# An antibody Fv against a Nif11-like leader peptide

Our target is a Nif11-like leader peptide family natural product from Cyanophyceae, possibly a single domain of it.

Target sequence: MSVEAVNQFLQKVAEDQSLQTELASVLGTPNDRDLTTELAKQNGYDFTSEELWAEVQKRQAELTQKQEAGELEMSDEELEAVAGGVSPI

Starting antibody Fv: VH: EVQLVESGGGLVQPGGSLRLSCAASGYTISKYIMHWVRQAPGKGLEWVGYNFHGLAITNYNEKFKGRFTISSDKSKNTAYLQMNSLRAEDTAVYYCSRGLGAHGLDYWGQGTLVTVSS VL: DIQMTQSPSSLSASVGDRVTITCRASQAIRSYLAWYQQKPGKAPKLLIYSASRLATGVPSRFSGSGSGTDFTLTISSLQPEDFATYYCQENYSSSTTFGQGTKVEIK

The predicted pose of the binder on its target:
């Protein structure tokens, strides 16, 4: 239902730097989860705070996984240079 | 006071990988946007991408999409730029900078030099 | 992507001169434009945001104007510390683009 609205909102934030400025004033305050959801509603995006922050957590986990994969990525030349008996698995 | 300190630059061979760090102090990175901007020797500024840490929003200059990954570790108050499949043309000073959306990039680190050469 | 073109690429000026640098966007960006100063070996410094708003601590001799596609940075009376390279940056779209820079040199 509202996961699509969350994704549309996050896309709008990525495209609208004035909205980013408003969000920067809200994030990190005591009620930021609810205030962020209300700001989204004022901009035509209807979802709950739980739906927003579940999607944010999912995206944060995906970014961490991608960074970890990039840290382990090595060229064939690098693997040959550092291979002292270590097999990639 | 707000400080940004880049590290992790150095010499790397073409096709190699490198991870840059941007340690922030004086503020919490999860509240703001962190940009990466590079400058090749004698050249202008080129935007690499940003991460809006609090909302896990990431955008890249399309030129780098697929090779570079921007991320953060909130517990260390640190942002990262993972660079893969490096080319000679990626040789540059890399800056991190705090963004305020329409209010621009208000704090910058000192930069870290990445040299991609045989 | 939005292309940003600065003019001129370089100029020579004397202390006390009025200096004008222009920036043109390939499409309308409202007033979502920033200006930066960069001295050799240093990181850029924010001067102007939202086309015309002075950043904290920036001297009042700096001013910005424009909206849409055409923007101007003006230094009303050039000082010795103003010899630097100046960059514009659009903050309109999901990406962001710098102009190629304008080098202001001492005559």

Residues are numbered sequentially along each chain, not by an antibody scheme. Every structure here is modelled, and every verdict on binding comes from calculation rather than experiment.

Let's see how the starting design sits. In CDR-H2, heavy-chain Phe52, Leu55 and Ile57 cover a hydrophobic patch formed by target Leu10, Val13, Ala14, Leu23, Leu27 and Trp53. CDR-H3 and CDR-L3 meet a polar stretch around target Gln17 and Thr21, while heavy-chain framework residues reach target Gln67 and Glu71. We compare each mutant with the best design so far, the reference.

## CDR-H1 and CDR-H2

We begin with heavy-chain Ser30Gly, Ile33Tyr and Phe52Gln, which together are predicted to be neutral. Position 30 still only grazes target Leu27, and Tyr33 rests on target Gln20 as isoleucine did. Gln52 gives up the ring's packing against target Val13, Gln20, Leu23 and Leu27, and the contacts don't explain why that goes unpunished. The starting design remains the reference.

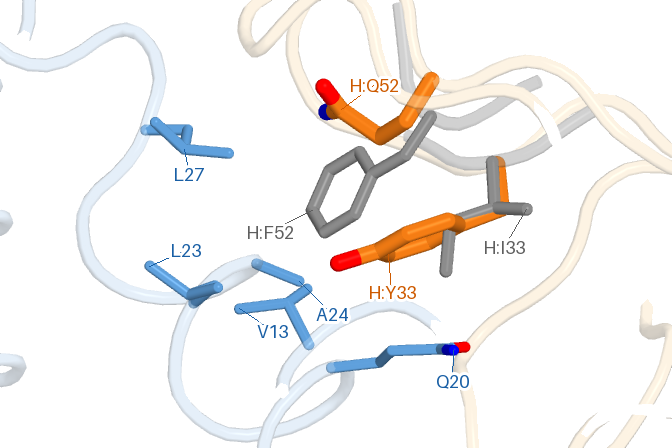
Heavy-chain Phe52Gln and Ile33Tyr, with old side chains in gray, new ones in orange, and target Val13, Gln20, Leu23, Ala24 and Leu27 in blue. The close-ups each come from a single predicted structure, whose polar contacts are dashed; the discussion ignores those that don't recur across predictions.

## CDR-L3 and CDR-H3

Light-chain Ser93Asn gives a large predicted gain and becomes the reference. The serine's backbone hydrogen-bonds to target Gln17, whereas the asparagine merely brushes target Ala14 and Gln17. Farther off, heavy-chain Lys31 gains a hydrogen bond to the backbone of target Leu27, while heavy-chain Tyr50 and Leu100 lose theirs to target Gln20 and Thr21. The benefit may lie in how the whole interface settles, since nothing local accounts for it.

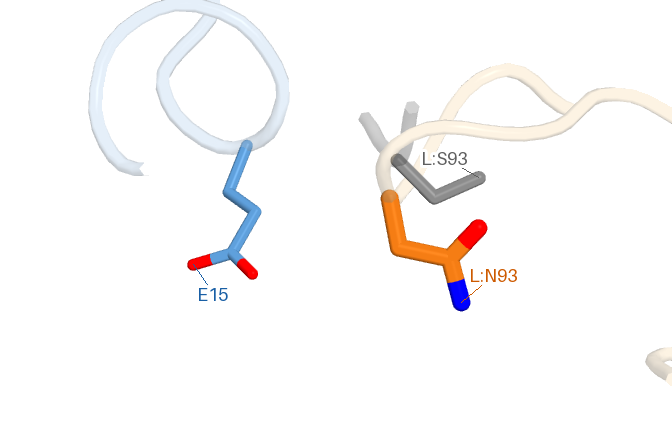
Light-chain Ser93Asn, shown with target Glu15.

Heavy-chain Ala102Val, in CDR-H3, is predicted to be harmful. Valine packs against target Gln17, which alanine hardly reaches in this reference, and its backbone hydrogen-bonds to target Thr21. But heavy-chain Phe52 loses target Leu23, so the added bulk may cost some fit at the hydrophobic patch.

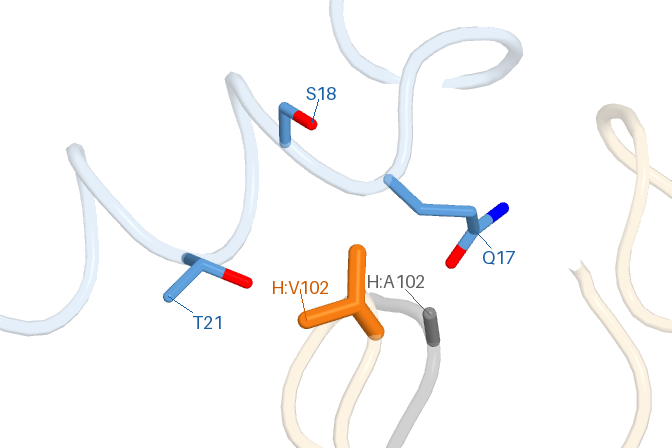
Heavy-chain Ala102Val beside target Gln17, Ser18 and Thr21.

Next door, heavy-chain Gly101Tyr is strongly disfavored by the calculation. Glycine's backbone hydrogen-bonds to target Gln20; with tyrosine, no reliable binding arrangement emerges. A backbone this close to the target probably leaves no room for a ring.

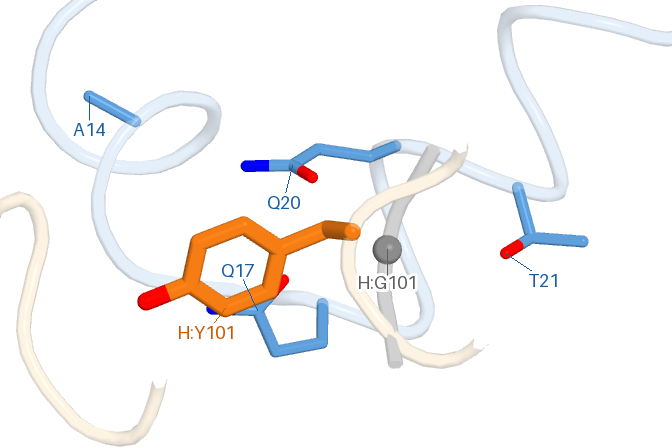
Heavy-chain Gly101Tyr, laid onto the reference pose, with target Ala14, Gln17, Gln20 and Thr21.

## The hydrophobic patch and the light-chain edge

With heavy-chain Phe52Tyr, predicted affinity is lower. The ring still lies against target Val13, Gln20 and Leu27, and tyrosine adds a hydrogen bond to the backbone of Gln20, but contact with target Leu23 goes. A new hydrogen bond need not repay the cost of burying a hydroxyl and disturbing the packing.

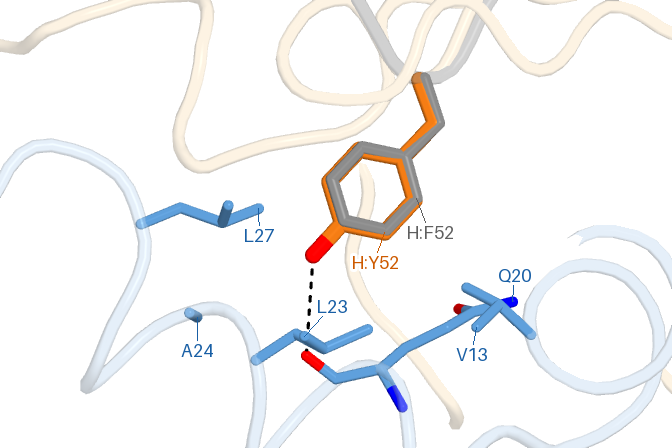
Heavy-chain Phe52Tyr among target Val13, Gln20, Leu23, Ala24 and Leu27.

Light-chain Asn91Leu is predicted to be deleterious. A backbone hydrogen bond to target Gln17 gives way to packing on that residue. Heavy-chain Tyr50, Leu100 and Ala102 gain hydrogen bonds, while heavy-chain Arg19, Thr58 and Gln82 lose packing against target Leu63 or Gln67. Such a mixed exchange offers no clear cause.

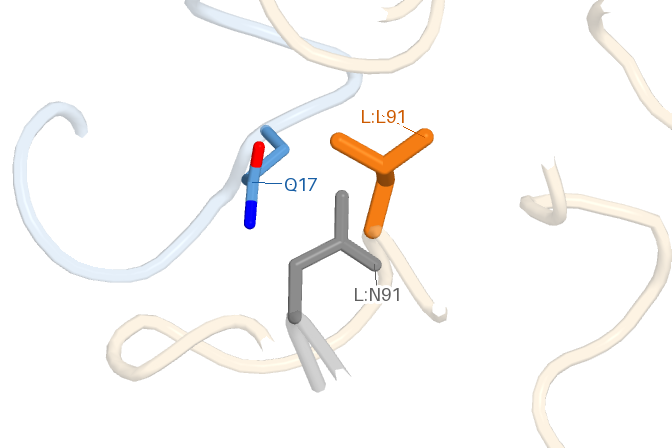
Light-chain Asn91Leu next to target Gln17.

Light-chain Ser94Ala is predicted to be beneficial, and we carry it forward in the reference. Both residues sit against target Ala14, and heavy-chain Ala102 now packs on target Gln17. Plausibly a plain methyl group suits a nonpolar neighbor better than a hydroxyl does.

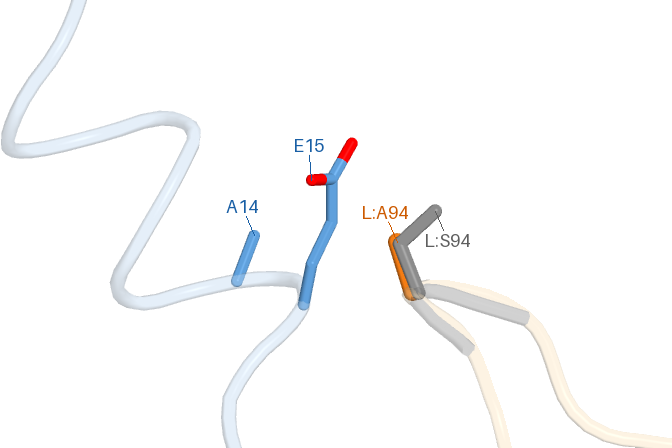
Light-chain Ser94Ala near target Ala14 and Glu15.

Heavy-chain Phe52Leu brings a large predicted loss. Where phenylalanine spans target Val13, Gln20, Leu23 and Leu27, leucine leaves the complex without a dependable model. Hydrophobicity alone is evidently insufficient. Shape may matter, although glutamine passed here alongside other swaps, so we cannot call the ring indispensable.

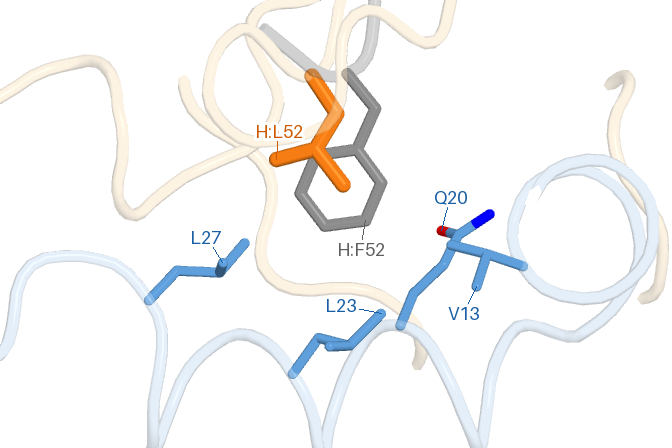
Heavy-chain Phe52Leu with target Val13, Gln20, Leu23 and Leu27.

## CDR-H2 and the surrounding loops

Heavy-chain Gly54Arg is disfavored by the calculation. Glycine scarcely meets target Trp53 and Val56; arginine lies along target Leu27 and Trp53 and forms a salt bridge with target Asp32. However, it also approaches the like charge of target Arg33. Meanwhile heavy-chain Lys31 loses its hydrogen bond to target Leu27, and heavy-chain Phe52 and Leu55 shed some packing. In this setting, those costs seem to prevail.

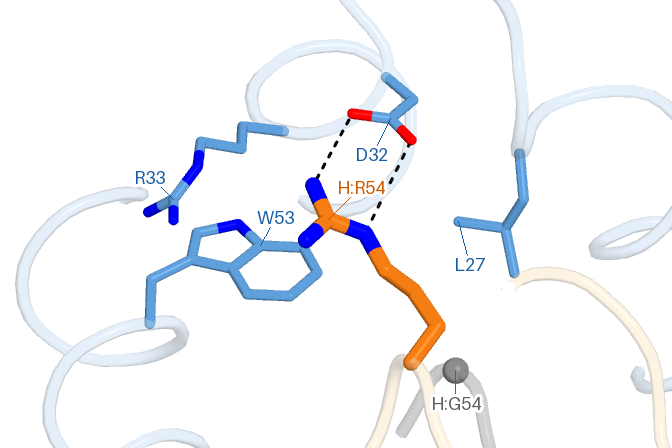
Heavy-chain Gly54Arg with target Leu27, Asp32, Arg33 and Trp53.

Combining heavy-chain Ile57Ser and Ala102His with light-chain Asn93Tyr is predicted to be very harmful. In the reference, Ile57 covers target Leu10 and Val13, Ala102 leans on target Gln17, and Asn93 skims target Ala14 and Gln17. The mutant has no trustworthy pose. Lost hydrophobic cover or crowding near Gln17 could be responsible, but we cannot single out a swap.

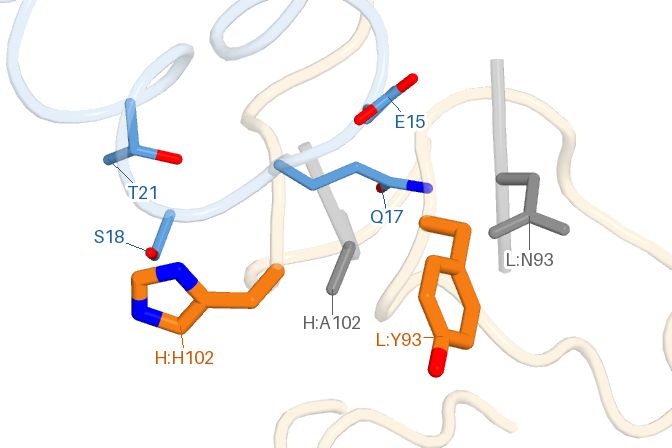
Heavy-chain Ala102His and light-chain Asn93Tyr around target Glu15, Gln17, Ser18 and Thr21.

For heavy-chain Ala56Leu, predicted affinity is much lower. Alanine touches target Arg59; leucine extends to target Val56 and Gln60 as well and adds a backbone hydrogen bond to Arg59. Yet neighboring heavy-chain Leu55 comes away from target Trp53. The larger residue may prop the loop off the hydrophobic patch.

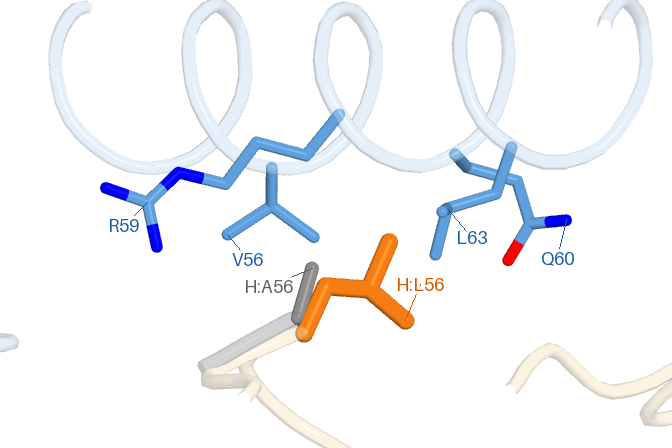
Heavy-chain Ala56Leu against target Val56, Arg59, Gln60 and Leu63.

Now take heavy-chain Lys31Asn and Gly54Arg with light-chain Asn91Leu. The result is a predicted gain, and all three enter the reference. Asn31 keeps lysine's packing on target Leu27 without its hydrogen bond. Arg54 again reaches target Leu27, Trp53 and Asp32, close to Arg33, and Leu91 again packs on target Gln17. The pose shifts, and heavy-chain Tyr50 and Leu100 recover hydrogen bonds to target Gln20 and Thr21.

Notice that two of these swaps were each predicted to be harmful alone. Removing lysine's charge might make a nearby arginine easier to accommodate, but Lys31Asn is never tried by itself, so the credit belongs to the combination.

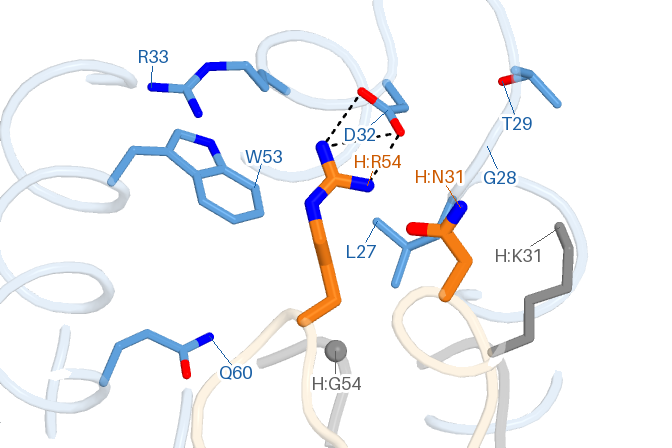
Heavy-chain Gly54Arg and Lys31Asn near target Leu27, Gly28, Asp32, Arg33 and Trp53.

Heavy-chain Arg54Ile is predicted to be strongly deleterious. Isoleucine keeps the packing on target Leu27 and Trp53 and removes the repulsion from target Arg33, but forfeits the salt bridge to target Asp32. That suggests the bridge matters in this pose. A beta-branched residue may also fit poorly where the loop originally had glycine.

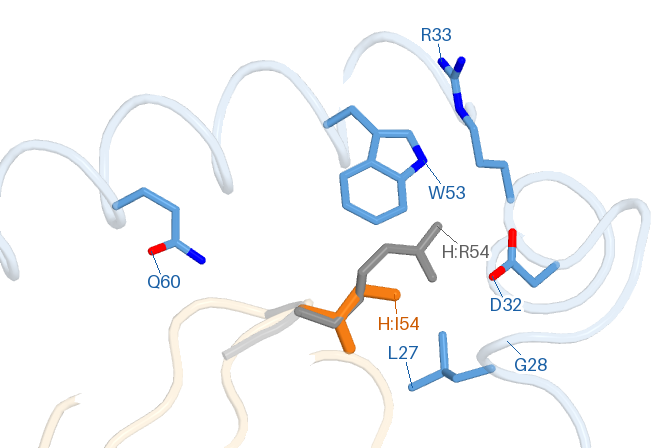
Heavy-chain Arg54Ile with target Leu27, Asp32, Arg33 and Trp53.

## Around the target's Leu10 to Thr21 stretch

Light-chain Thr96Val is predicted to be harmless, and the reference stays as it is. Either residue only just reaches target Gln17, so exchanging a hydroxyl for a methyl probably matters little, even though heavy-chain Tyr32 picks up contact with target Ala24.

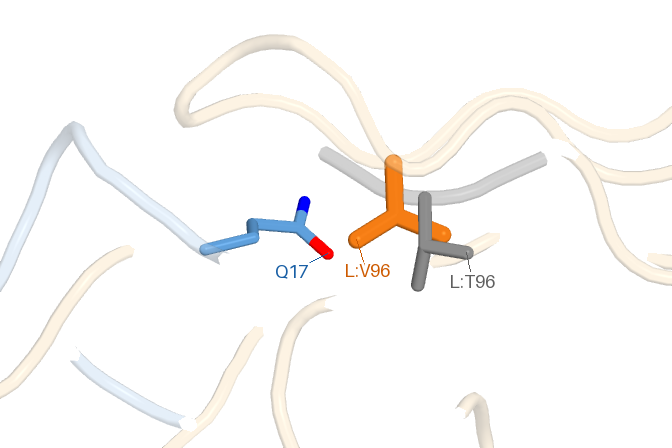
Light-chain Thr96Val near target Gln17.

The calculation heavily disfavors heavy-chain Leu55Gly. Leucine nestles against target Leu10 and Trp53, and without it no convincing pose is found. Glycine likely both empties a hydrophobic contact and loosens the loop.

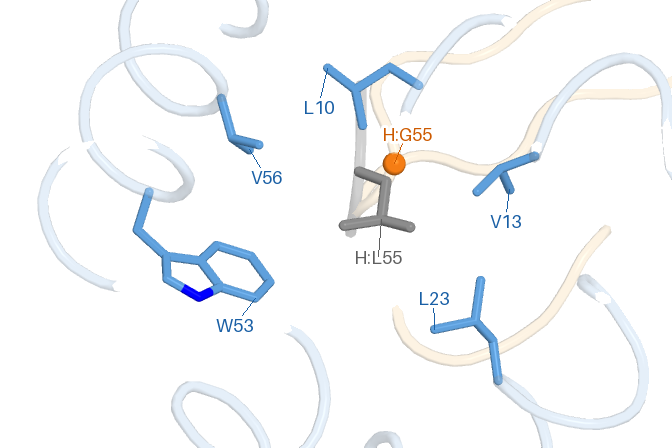
Heavy-chain Leu55Gly, laid onto the reference pose, with target Leu10, Val13, Leu23, Trp53 and Val56.

Heavy-chain Ile33Tyr, this time alone, gives a large predicted loss. Tyrosine still packs on target Gln20, but heavy-chain Phe52 loses target Val13 and Leu23, and heavy-chain Ile57 loses target Leu10. Perhaps the new ring crowds Phe52. That would fit its earlier tolerance beside Gln52, though the two backgrounds differ in other ways too.

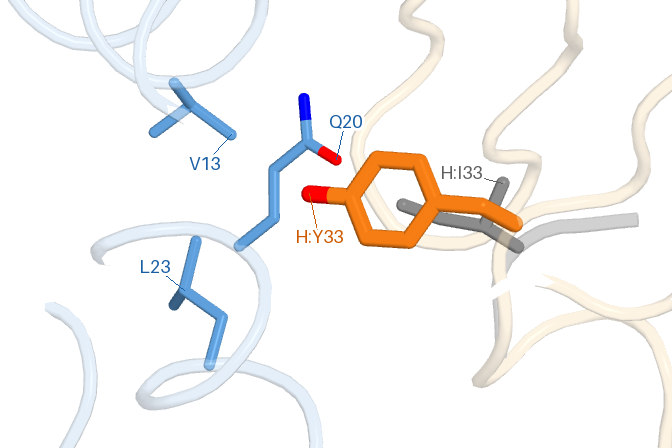
Heavy-chain Ile33Tyr with target Val13, Gln20 and Leu23.

Heavy-chain Leu100Asn leaves predicted affinity essentially unchanged and is not carried forward. Both residues hydrogen-bond to target Thr21 through the backbone, which probably explains why the side chain matters so little.

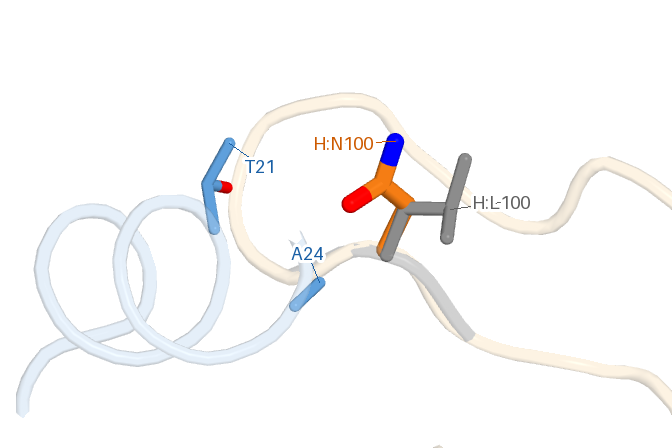
Heavy-chain Leu100Asn beside target Thr21 and Ala24.

## The interface as a whole

The best design carries heavy-chain Lys31Asn and Gly54Arg with light-chain Asn91Leu, Ser93Asn and Ser94Ala. Its predicted affinity is much higher than that of the starting design, and its interface is modelled with confidence.

Final design: VH: EVQLVESGGGLVQPGGSLRLSCAASGYTISNYIMHWVRQAPGKGLEWVGYNFHRLAITNYNEKFKGRFTISSDKSKNTAYLQMNSLRAEDTAVYYCSRGLGAHGLDYWGQGTLVTVSS VL: DIQMTQSPSSLSASVGDRVTITCRASQAIRSYLAWYQQKPGKAPKLLIYSASRLATGVPSRFSGSGSGTDFTLTISSLQPEDFATYYCQELYNASTTFGQGTKVEIK

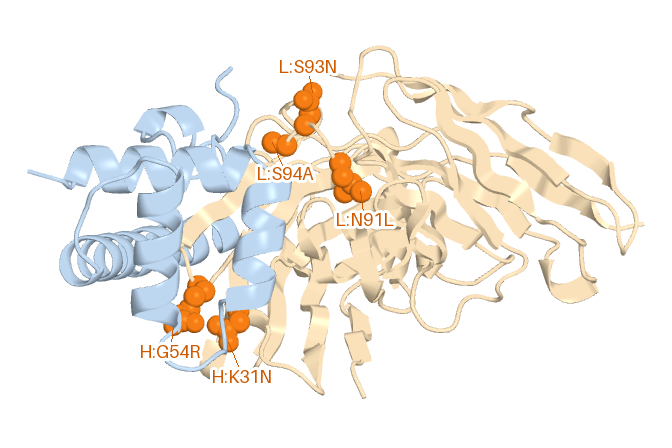
The final complex, with the target in pale blue, the binder in pale orange, and side chains that differ from the start as orange spheres.

So what does this target want? The predictions favor close hydrophobic cover from CDR-H2: heavy-chain Phe52 on target Val13, Leu23 and Leu27, Leu55 on target Leu10 and Trp53, and Ile57 on target Leu10, Val13 and Ala14. Beside that patch, they favor heavy-chain Arg54 pairing with target Asp32, though the gain appears only together with heavy-chain Asn31 and light-chain Leu91.

Along target Gln17, Gln20 and Thr21, they favor backbone hydrogen bonds from compact loops, with glycine at heavy-chain 101 and alanine at 102. At the light-chain edge, they prefer asparagine at 93 and alanine at 94. Heavy-chain 100 and light-chain 96 accept the polar or nonpolar alternatives tried.

They argue against extra bulk at heavy-chain 56, 101 and 102, tyrosine at 33 beside Phe52, tyrosine or leucine at 52, isoleucine at 54 and glycine at 55. Above all, they disfavor swaps that add local contacts while pulling CDR-H2 away from the hydrophobic patch.